# Reading an antibody interface with a DUF2789 domain-containing protein

The target is a DUF2789 domain-containing protein: MDTSKHTFSTLFQQLGLAADSDSIEDFIVRYSPLPSEVALQDAPFWSDSQAQFLEEGLEDDSDWAEIIDELDARMRH

The starting antibody Fv, numbered sequentially along each chain: VH: QVQLVQSGAEVKKPGASVKVSCKGSGYNFAQAVIHWVRQAPGQRLEWIGEIFIYWLITKYNQKFKGRVTLTVDISASTAYMELSSLRSEDTAVYYCARMVQTRYTFSSIWGQGTLVTVSS VL: DVVMTQSPLSLPVTPGEPASISCRSSQSIRKSYSLRRLNWYLQKPGQSPQLLIYGASNRASGVPDRFSGSGSGTDFTLKISRVEAEDVGVYYCMQYSHSSFTFGQGTKVEIK

Computed backbone of the complex, before any changes:
């Protein structure tokens, strides 16, 4: 059980993406707003492994669910 | 009143190509995700691919390995599926479908289908 | 590749009686705080598929409450509490993942 808090930086590191604040903002700006017809984890810009991580991170007992939900909200305005 | 209206039936010879159209109305076409699915006679539904219109990104079933191309004309609210190097086993009804996947809901609206017959 | 297996493949029914259709996946279909990735469709004769159930158990808009879905893991069930003549057609389960959609073989429901 992971007791550490997750941030956008730790999330992007786990996704294998550049995780500095400027890179995170550039990513969000590049793909936002997500269309209402597409769930975050189903967006086509994820690799298969990134999409799987996000899907698993949205499971009820995952430590990642809160930060993934924050990313989703941030990308939908 | 979401509607998807497809082009008419096609008869093709092996080795030819077919391009099926799917005109949408009643929703924001530019932000939609359009899927293509086929059904050969007496067989299960088979997913061909999808196009995320907002990003213009396509994903394909690997079975069709470079034979299928999905495109859109946003000004005409029309999606297209082109299948090349046709074989007799490509004889099927081809459907387009608009699918909506949010965190808490799923919905889909399908076109009427387009019969493509490949015969020598 | 996820393989979806339905049983029975043919289901003759008497109107007013219950019906049950099984769908088994080759891999576990997990529930997240979003949706379980298992849907049921009905294709009535001469028509395109119509969504009946999404997320394993949620009725799509306009679907009568005699239809219900259940299941988890690899085993899923569609039930019709009282079959009506308009319910004839082929029922498909479908699972989806990132850029992959897979249907079962179909179960043909017909009046005997």
């Amino acid at each position: 059980m992971d007791t550490s808090k997750h941030t956008f930086s730790t999330l992007f590191q786990q996704l294998g993406l550049a995780a500095d604040s400027d890179s995170i903002e550039d990513f969000i700006v590049r793909y936002s707003p997500l269309p209402s017809e597409v769930a975050l984890q189903d967006a086509p810009f994820w690799s298969d492994s990134q999409a799987q991580f996000l899907e698993e991170g949205l499971e009820d007992d995952s430590d990642w669910a809160e930060i993934i939900d924050e990313l989703d909200a941030r990308m939908r305005h | 009143q979401v509607q998807l209206v497809q082009s008419g039936a096609e008869v093709k010879k092996p080795g030819a190509s077919v391009k099926v159209s799917c005109k949408g109305s009643g929703y924001n076409f530019a932000q939609a995700v359009i899927h293509w699915v086929r059904q050969a006679p007496g067989q299960r539904l088979e997913w061909i691919g999808e196009i995320f219109i907002y990003w213009l990104i396509t994903k394909y079933n690997q079975k069709f390995k470079g034979r299928v191309t999905l495109t859109v004309d946003i000004s005409a609210s029309t999606a297209y599926m082109e299948l090349s190097s046709l074989r007799s086993e490509d004889t099927a009804v081809y459907y387009c479908a608009r699918m909506v996947q949010t965190r808490y809901t799923f919905s889909s609206i399908w076109g009427q289908g387009t019969l493509v017959t490949v015969s020598s | 590749d996820v393989v979806m297996t339905q049983s029975p493949l043919s289901l003759p029914v008497t109107p007013g009686e219950p019906a049950s259709i099984s769908c088994r996946s080759s891999q576990s279909i997990r529930k997240s705080y979003s949706l379980r990735r298992l849907n049921w469709y009905l294709q009535k004769p001469g028509q395109s598929p119509q969504l009946l159930i999404y997320g394993a158990s949620n009725r799509a808009s306009g679907v009568p409450d005699r239809f219900s879905g259940s299941g988890s893991g690899t085993d899923f069930t569609l039930k019709i509490s009282r079959v009506e003549a308009e319910d004839v057609g082929v029922y498909y389960c479908m699972q989806y993942s990132h850029s992959s959609f897979t249907f079962g073989q179909g179960t043909k429901v017909e009046i005997k």

Every structure and binding outcome here is a computed prediction, with no measurement behind it.

## Heavy CDR3 and the surrounding loops

Q: Rank heavy R103Y against the starting design, our baseline: which is predicted to bind more strongly?

A: Neither; they look equivalent, so R103 stays. This CDR3 arginine forms salt bridges with target D69 and D72, whereas tyrosine offers a hydrogen bond to D72. A neutral polar contact seems to be enough here.

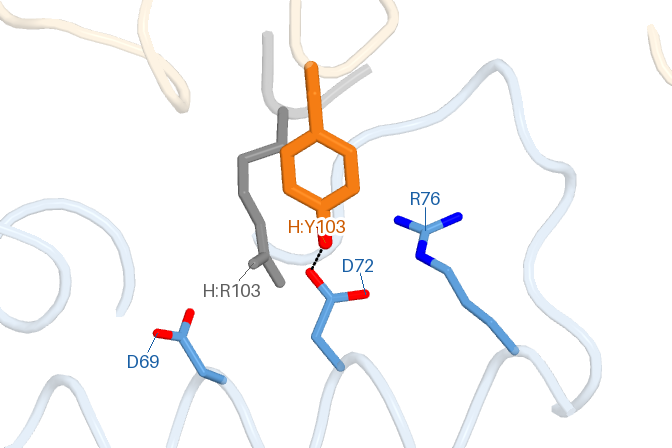
Heavy R103Y, with the old side chain in gray, the new one in orange, and target D69, D72 and R76 in blue. Only one of the repeated predictions is pictured each time, with dashes for its possible hydrogen bonds; the description keeps to bonds found in a majority of the models.

Q: Is predicted binding preserved, improved or reduced following heavy T105Y/light S97T?

A: Improved, and this design becomes the baseline. Neither CDR3 position touches the target steadily, before or after. Elsewhere, light S99 gains a hydrogen bond to target D48, while heavy K59 loses its bond to the backbone of target P44. The effect may be indirect, but the contacts do not settle its cause or which substitution matters.

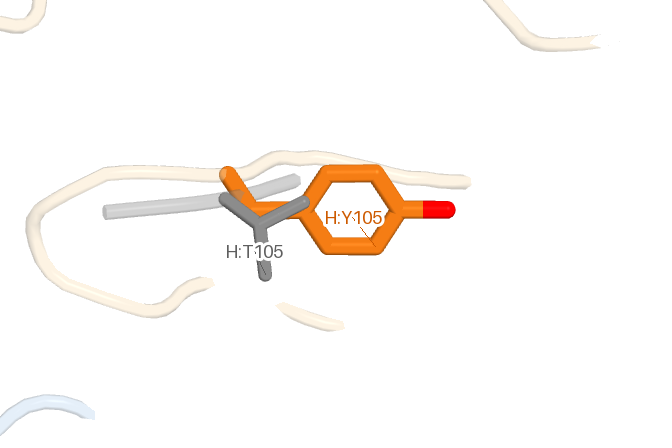
Heavy T105Y, with no target residue near enough to be drawn.

Q: Does the heavy F52S/Y54H design hold the target more tightly?

A: Seemingly not; its modelled grip loosens, and the baseline stands. In heavy CDR2, F52 rests against target V38 and P44, but the small serine reaches only P44. Histidine at heavy 54 stays against target P35 and moves the backbone hydrogen bond from target S32 to P33. Lost hydrophobic cover over V38 is a plausible cost, though the substitutions are not tested apart.

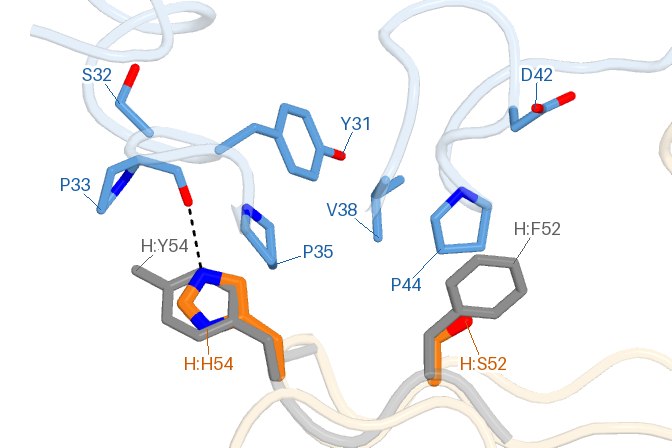
Heavy F52S/Y54H beside target S32, P33, P35, V38 and P44.

Q: Does heavy R98N/light Y33R make the antibody a weaker binder?

A: No, predicted binding is about the same, and neither substitution is kept. In heavy CDR3, asparagine replaces the salt bridge to target E37 with a hydrogen bond. In light CDR1, where tyrosine only grazes target L58, arginine packs against it, makes a backbone hydrogen bond with it and pairs with target D69. Heavy R103 meanwhile leaves L58. Gains and losses may cancel, or each may be small.

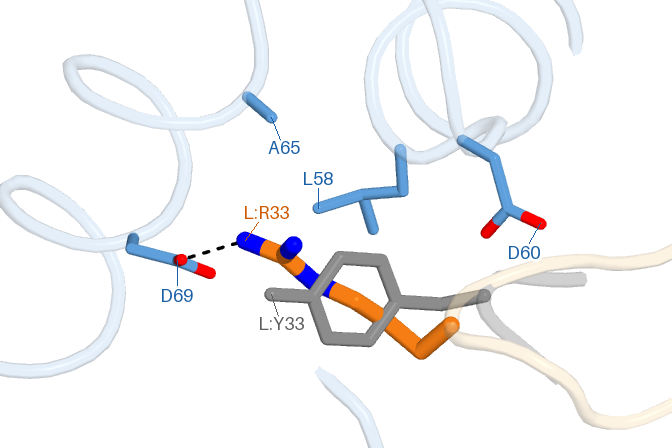
Light Y33R near target L58, D60, A65 and D69.

## The patch around target P44

Q: Which is expected to bind more strongly, heavy F52S/light H98K or the baseline?

A: The baseline, by a wide margin. Light H98, in CDR3, nestles among target D42, W46 and A51 and hydrogen-bonds to D48 and the A43 backbone. Lysine keeps part of this arrangement but loses the D48 bond and the packing against D42. Serine at heavy 52 again gives up target V38, and light R30 loses its salt bridge to target E59. Either substitution could contribute.

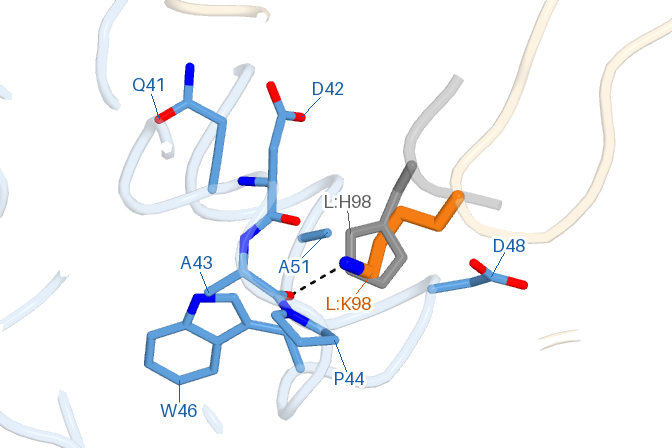
Light H98K among target D42, A43, W46, D48 and A51.

Q: Does heavy F52L/light H98P preserve, improve or reduce computed binding?

A: It reduces it sharply, so the baseline is kept. Leucine is hydrophobic, yet it too touches target P44 without reaching V38. Proline cannot donate the histidine's hydrogen bonds and merely brushes target Q41 and D42. Light R30 also parts from target E56 and E59. Both sites lose contacts, and this design cannot divide the blame.

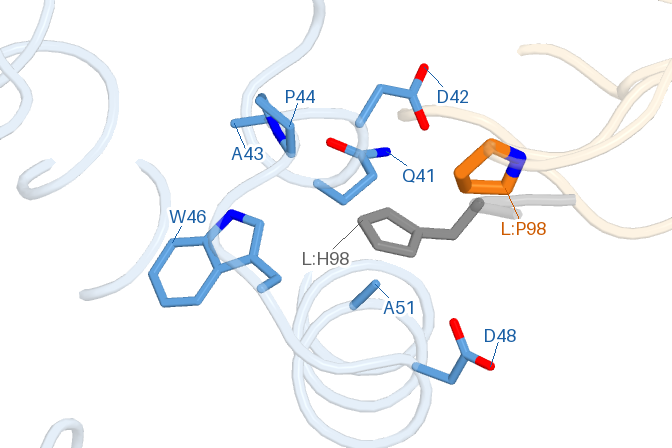
Light H98P with target Q41, D42, A43, W46 and D48.

Q: Does heavy F52R/light R37K give a tighter hold?

A: Seemingly not; the predicted hold is far looser, and the pair is dropped. In the baseline, light R37 of CDR1 forms salt bridges with target D42 and E55. Lysine keeps the charge with a shorter reach, while arginine at heavy 52 brings a charge to the nonpolar surface of target V38 and P44. Either could hurt, but this design cannot be placed reliably on the target, so its contacts are unknown.

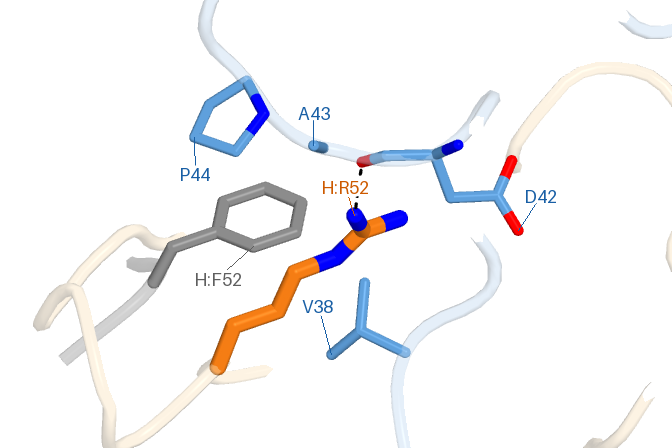
Heavy F52R shown with target V38, D42, A43 and P44.

## The light-chain loops and the acidic surface

Q: Is the antibody a weaker binder with light S32G/S99L?

A: Yes, it is predicted to be much weaker, and both serines stay. Leucine at light 99 cannot make the hydrogen bond to target D48 and finds no lasting contact. Glycine at light 32, like serine, only skims the target. Around it, light K31 and S34 gain contacts, but light R30 loses its salt bridges to target E56 and E59. The missing D48 bond and a more flexible CDR1 are both possible causes.

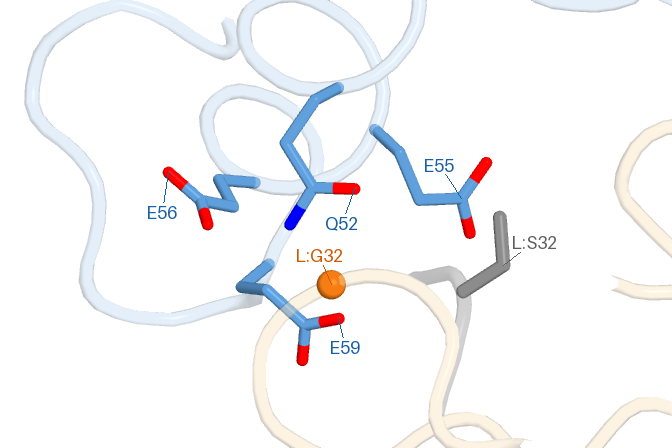
Light S32G, with the old binder laid onto the new pose, near target Q52, E55, E56 and E59.

Q: Set light R37Y against the baseline: which has the stronger predicted binding?

A: The baseline, which is retained. Tyrosine trades the salt bridges with target D42 and E55 for a hydrogen bond to Q41, and light H98 loses its contacts with target D42 and A43. Because this substitution comes alone, it suggests that this acidic spot prefers a positive partner to a neutral ring.

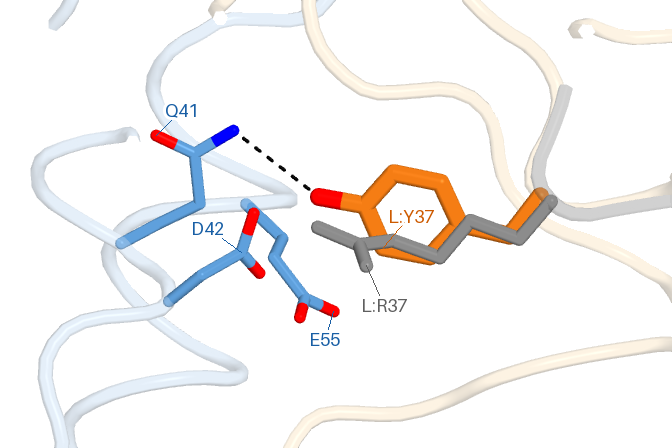
Light R37Y facing target Q41, D42 and E55.

Q: Following heavy I57M/light S32Y, is modelled binding preserved, improved or reduced?

A: Improved, and both substitutions join the baseline. In heavy CDR2, isoleucine touches only target P44, while the longer, flexible methionine also reaches F45. In light CDR1, serine scarcely meets target E55, while tyrosine lies against E55 and E56. Broader packing probably explains the gain, though neither substitution can claim it alone.

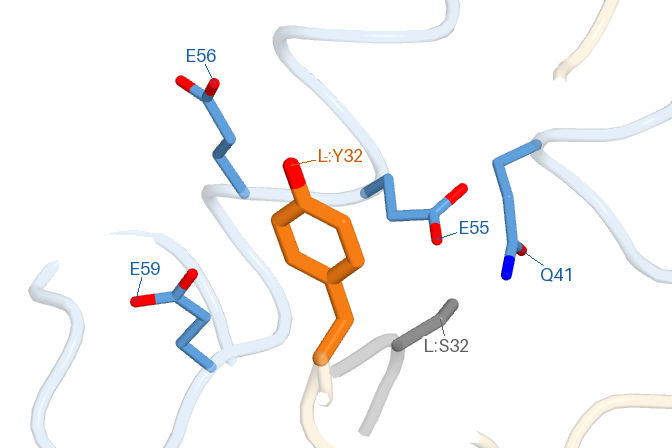
Light S32Y alongside target Q41, E55, E56 and E59.

Q: Does heavy V33I/light R37E grip the target more firmly?

A: Seemingly not; the computed grip slackens greatly, and the baseline is unchanged. Isoleucine in heavy CDR1 makes fuller contact with target V38 than valine does. Glutamate at light 37, however, loses the salt bridges to target D42 and E55 and finds no stable partner. Repulsion between like charges is the likely cause, in keeping with light R37Y, although a cost from heavy V33I cannot be excluded.

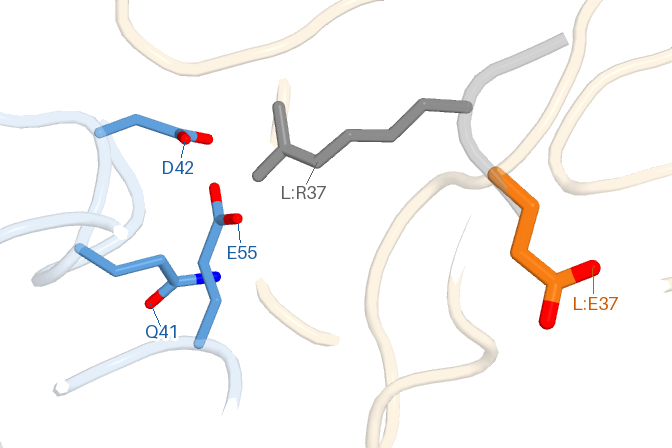
Light R37E with target Q41, D42 and E55.

Q: Does light H98K on its own make a weaker binder?

A: Yes, far weaker in the prediction, so histidine stays. Lysine still lies against target W46 and A51 and hydrogen-bonds to the backbone of A43 and W46, but the D48 bond and D42 packing are gone. Positive charge is evidently not enough, even beside acidic residues: the site seems to need the ring's shape and hydrogen-bonding geometry. This substitution could also account for much of the loss with heavy F52S/light H98K.

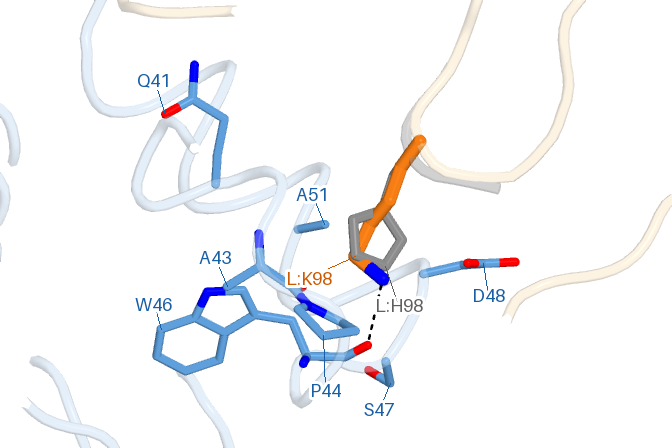
Light H98K surrounded by target A43, W46, S47, D48 and A51.

## The heavy-chain loops around target P35

Q: Rank heavy Y54K against the baseline: which is predicted to bind more strongly?

A: The new design appears stronger and becomes the baseline. Lysine lies along target P33 and P35, as tyrosine does, but lacks the hydrogen bond to the backbone of target S32. The contacts therefore do not explain the gain. Longer-range attraction to this acidic target is one possibility.

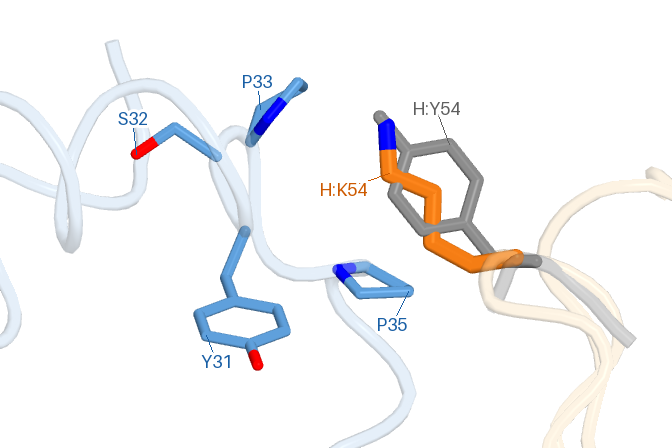
Heavy Y54K next to target Y31, S32, P33 and P35.

Q: Is expected binding preserved, improved or reduced by heavy W55I?

A: Greatly reduced, and tryptophan is kept. This CDR2 side chain spreads across target Y31, L34, P35, V38, A43, P44 and F45, and hydrogen-bonds to the Y31 backbone. No dependable model of the complex emerges with isoleucine. Presumably it is too small to fill this hydrophobic patch, and its side chain has no hydrogen-bond donor.

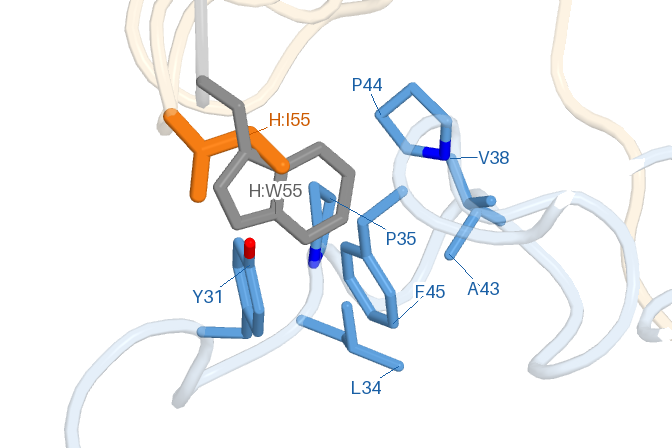
Heavy W55I with target Y31, L34, P35, V38, P44 and F45.

Q: Does the heavy V100R design hold on more tightly?

A: Seemingly not; its predicted grip stays similar, and valine remains. Both side chains at this CDR3 position rest against target E37, and arginine forms no salt bridge with it. Heavy R98 already pairs with that glutamate, which may leave little for another charge to add.

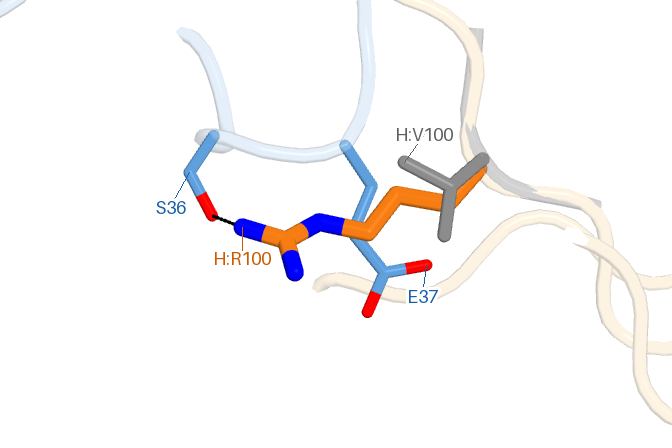
Heavy V100R beside target S36 and E37.

## The whole interface

The best design carries heavy Y54K/I57M/T105Y and light S32Y/S97T. It is predicted to bind far better than the starting design, and its interface is modelled with confidence.

Its sequence is: VH: QVQLVQSGAEVKKPGASVKVSCKGSGYNFAQAVIHWVRQAPGQRLEWIGEIFIKWLMTKYNQKFKGRVTLTVDISASTAYMELSSLRSEDTAVYYCARMVQTRYYFSSIWGQGTLVTVSS VL: DVVMTQSPLSLPVTPGEPASISCRSSQSIRKYYSLRRLNWYLQKPGQSPQLLIYGASNRASGVPDRFSGSGSGTDFTLKISRVEAEDVGVYYCMQYTHSSFTFGQGTKVEIK

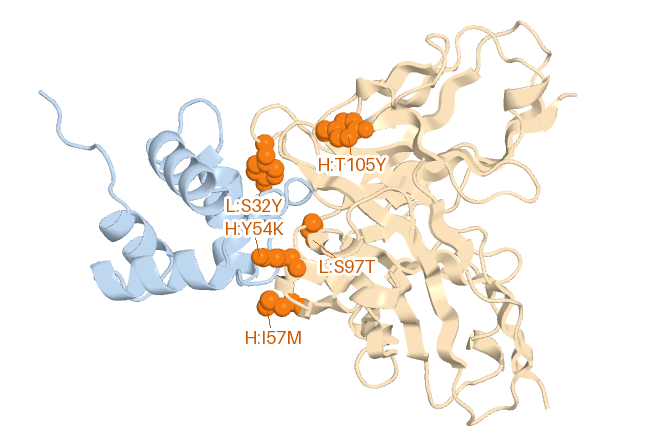
The final complex, with the target in pale blue, the antibody in pale orange, and side chains that differ from the start as orange spheres.

The predictions favor large nonpolar side chains from heavy CDR2 over the target's hydrophobic patch around V38, P44 and F45. Heavy W55 has the clearest support. Heavy F52 also looks worth keeping, although it is only ever replaced alongside another substitution. Nearby, lysine is preferred to tyrosine at heavy 54.

On the acidic surface, they favor light R37 between target D42 and E55, and light H98 for its fit and its hydrogen bond to target D48, which light S99 also engages. Heavy M57 with light Y32 is favored as a pair that extends the packing, and heavy Y105 with light T97 as a pair without steady target contact. Heavy 98, 100 and 103 and light 33 appear tolerant of the substitutions tried.

The predictions argue against shrinking the aromatic residues at heavy 52 and 55, removing or reversing the charge at light 37, replacing light H98, or combining light S32G/S99L. Nor do they reward positive charge everywhere on this acidic target: it should not come at the cost of a side chain's fit or its key hydrogen bonds.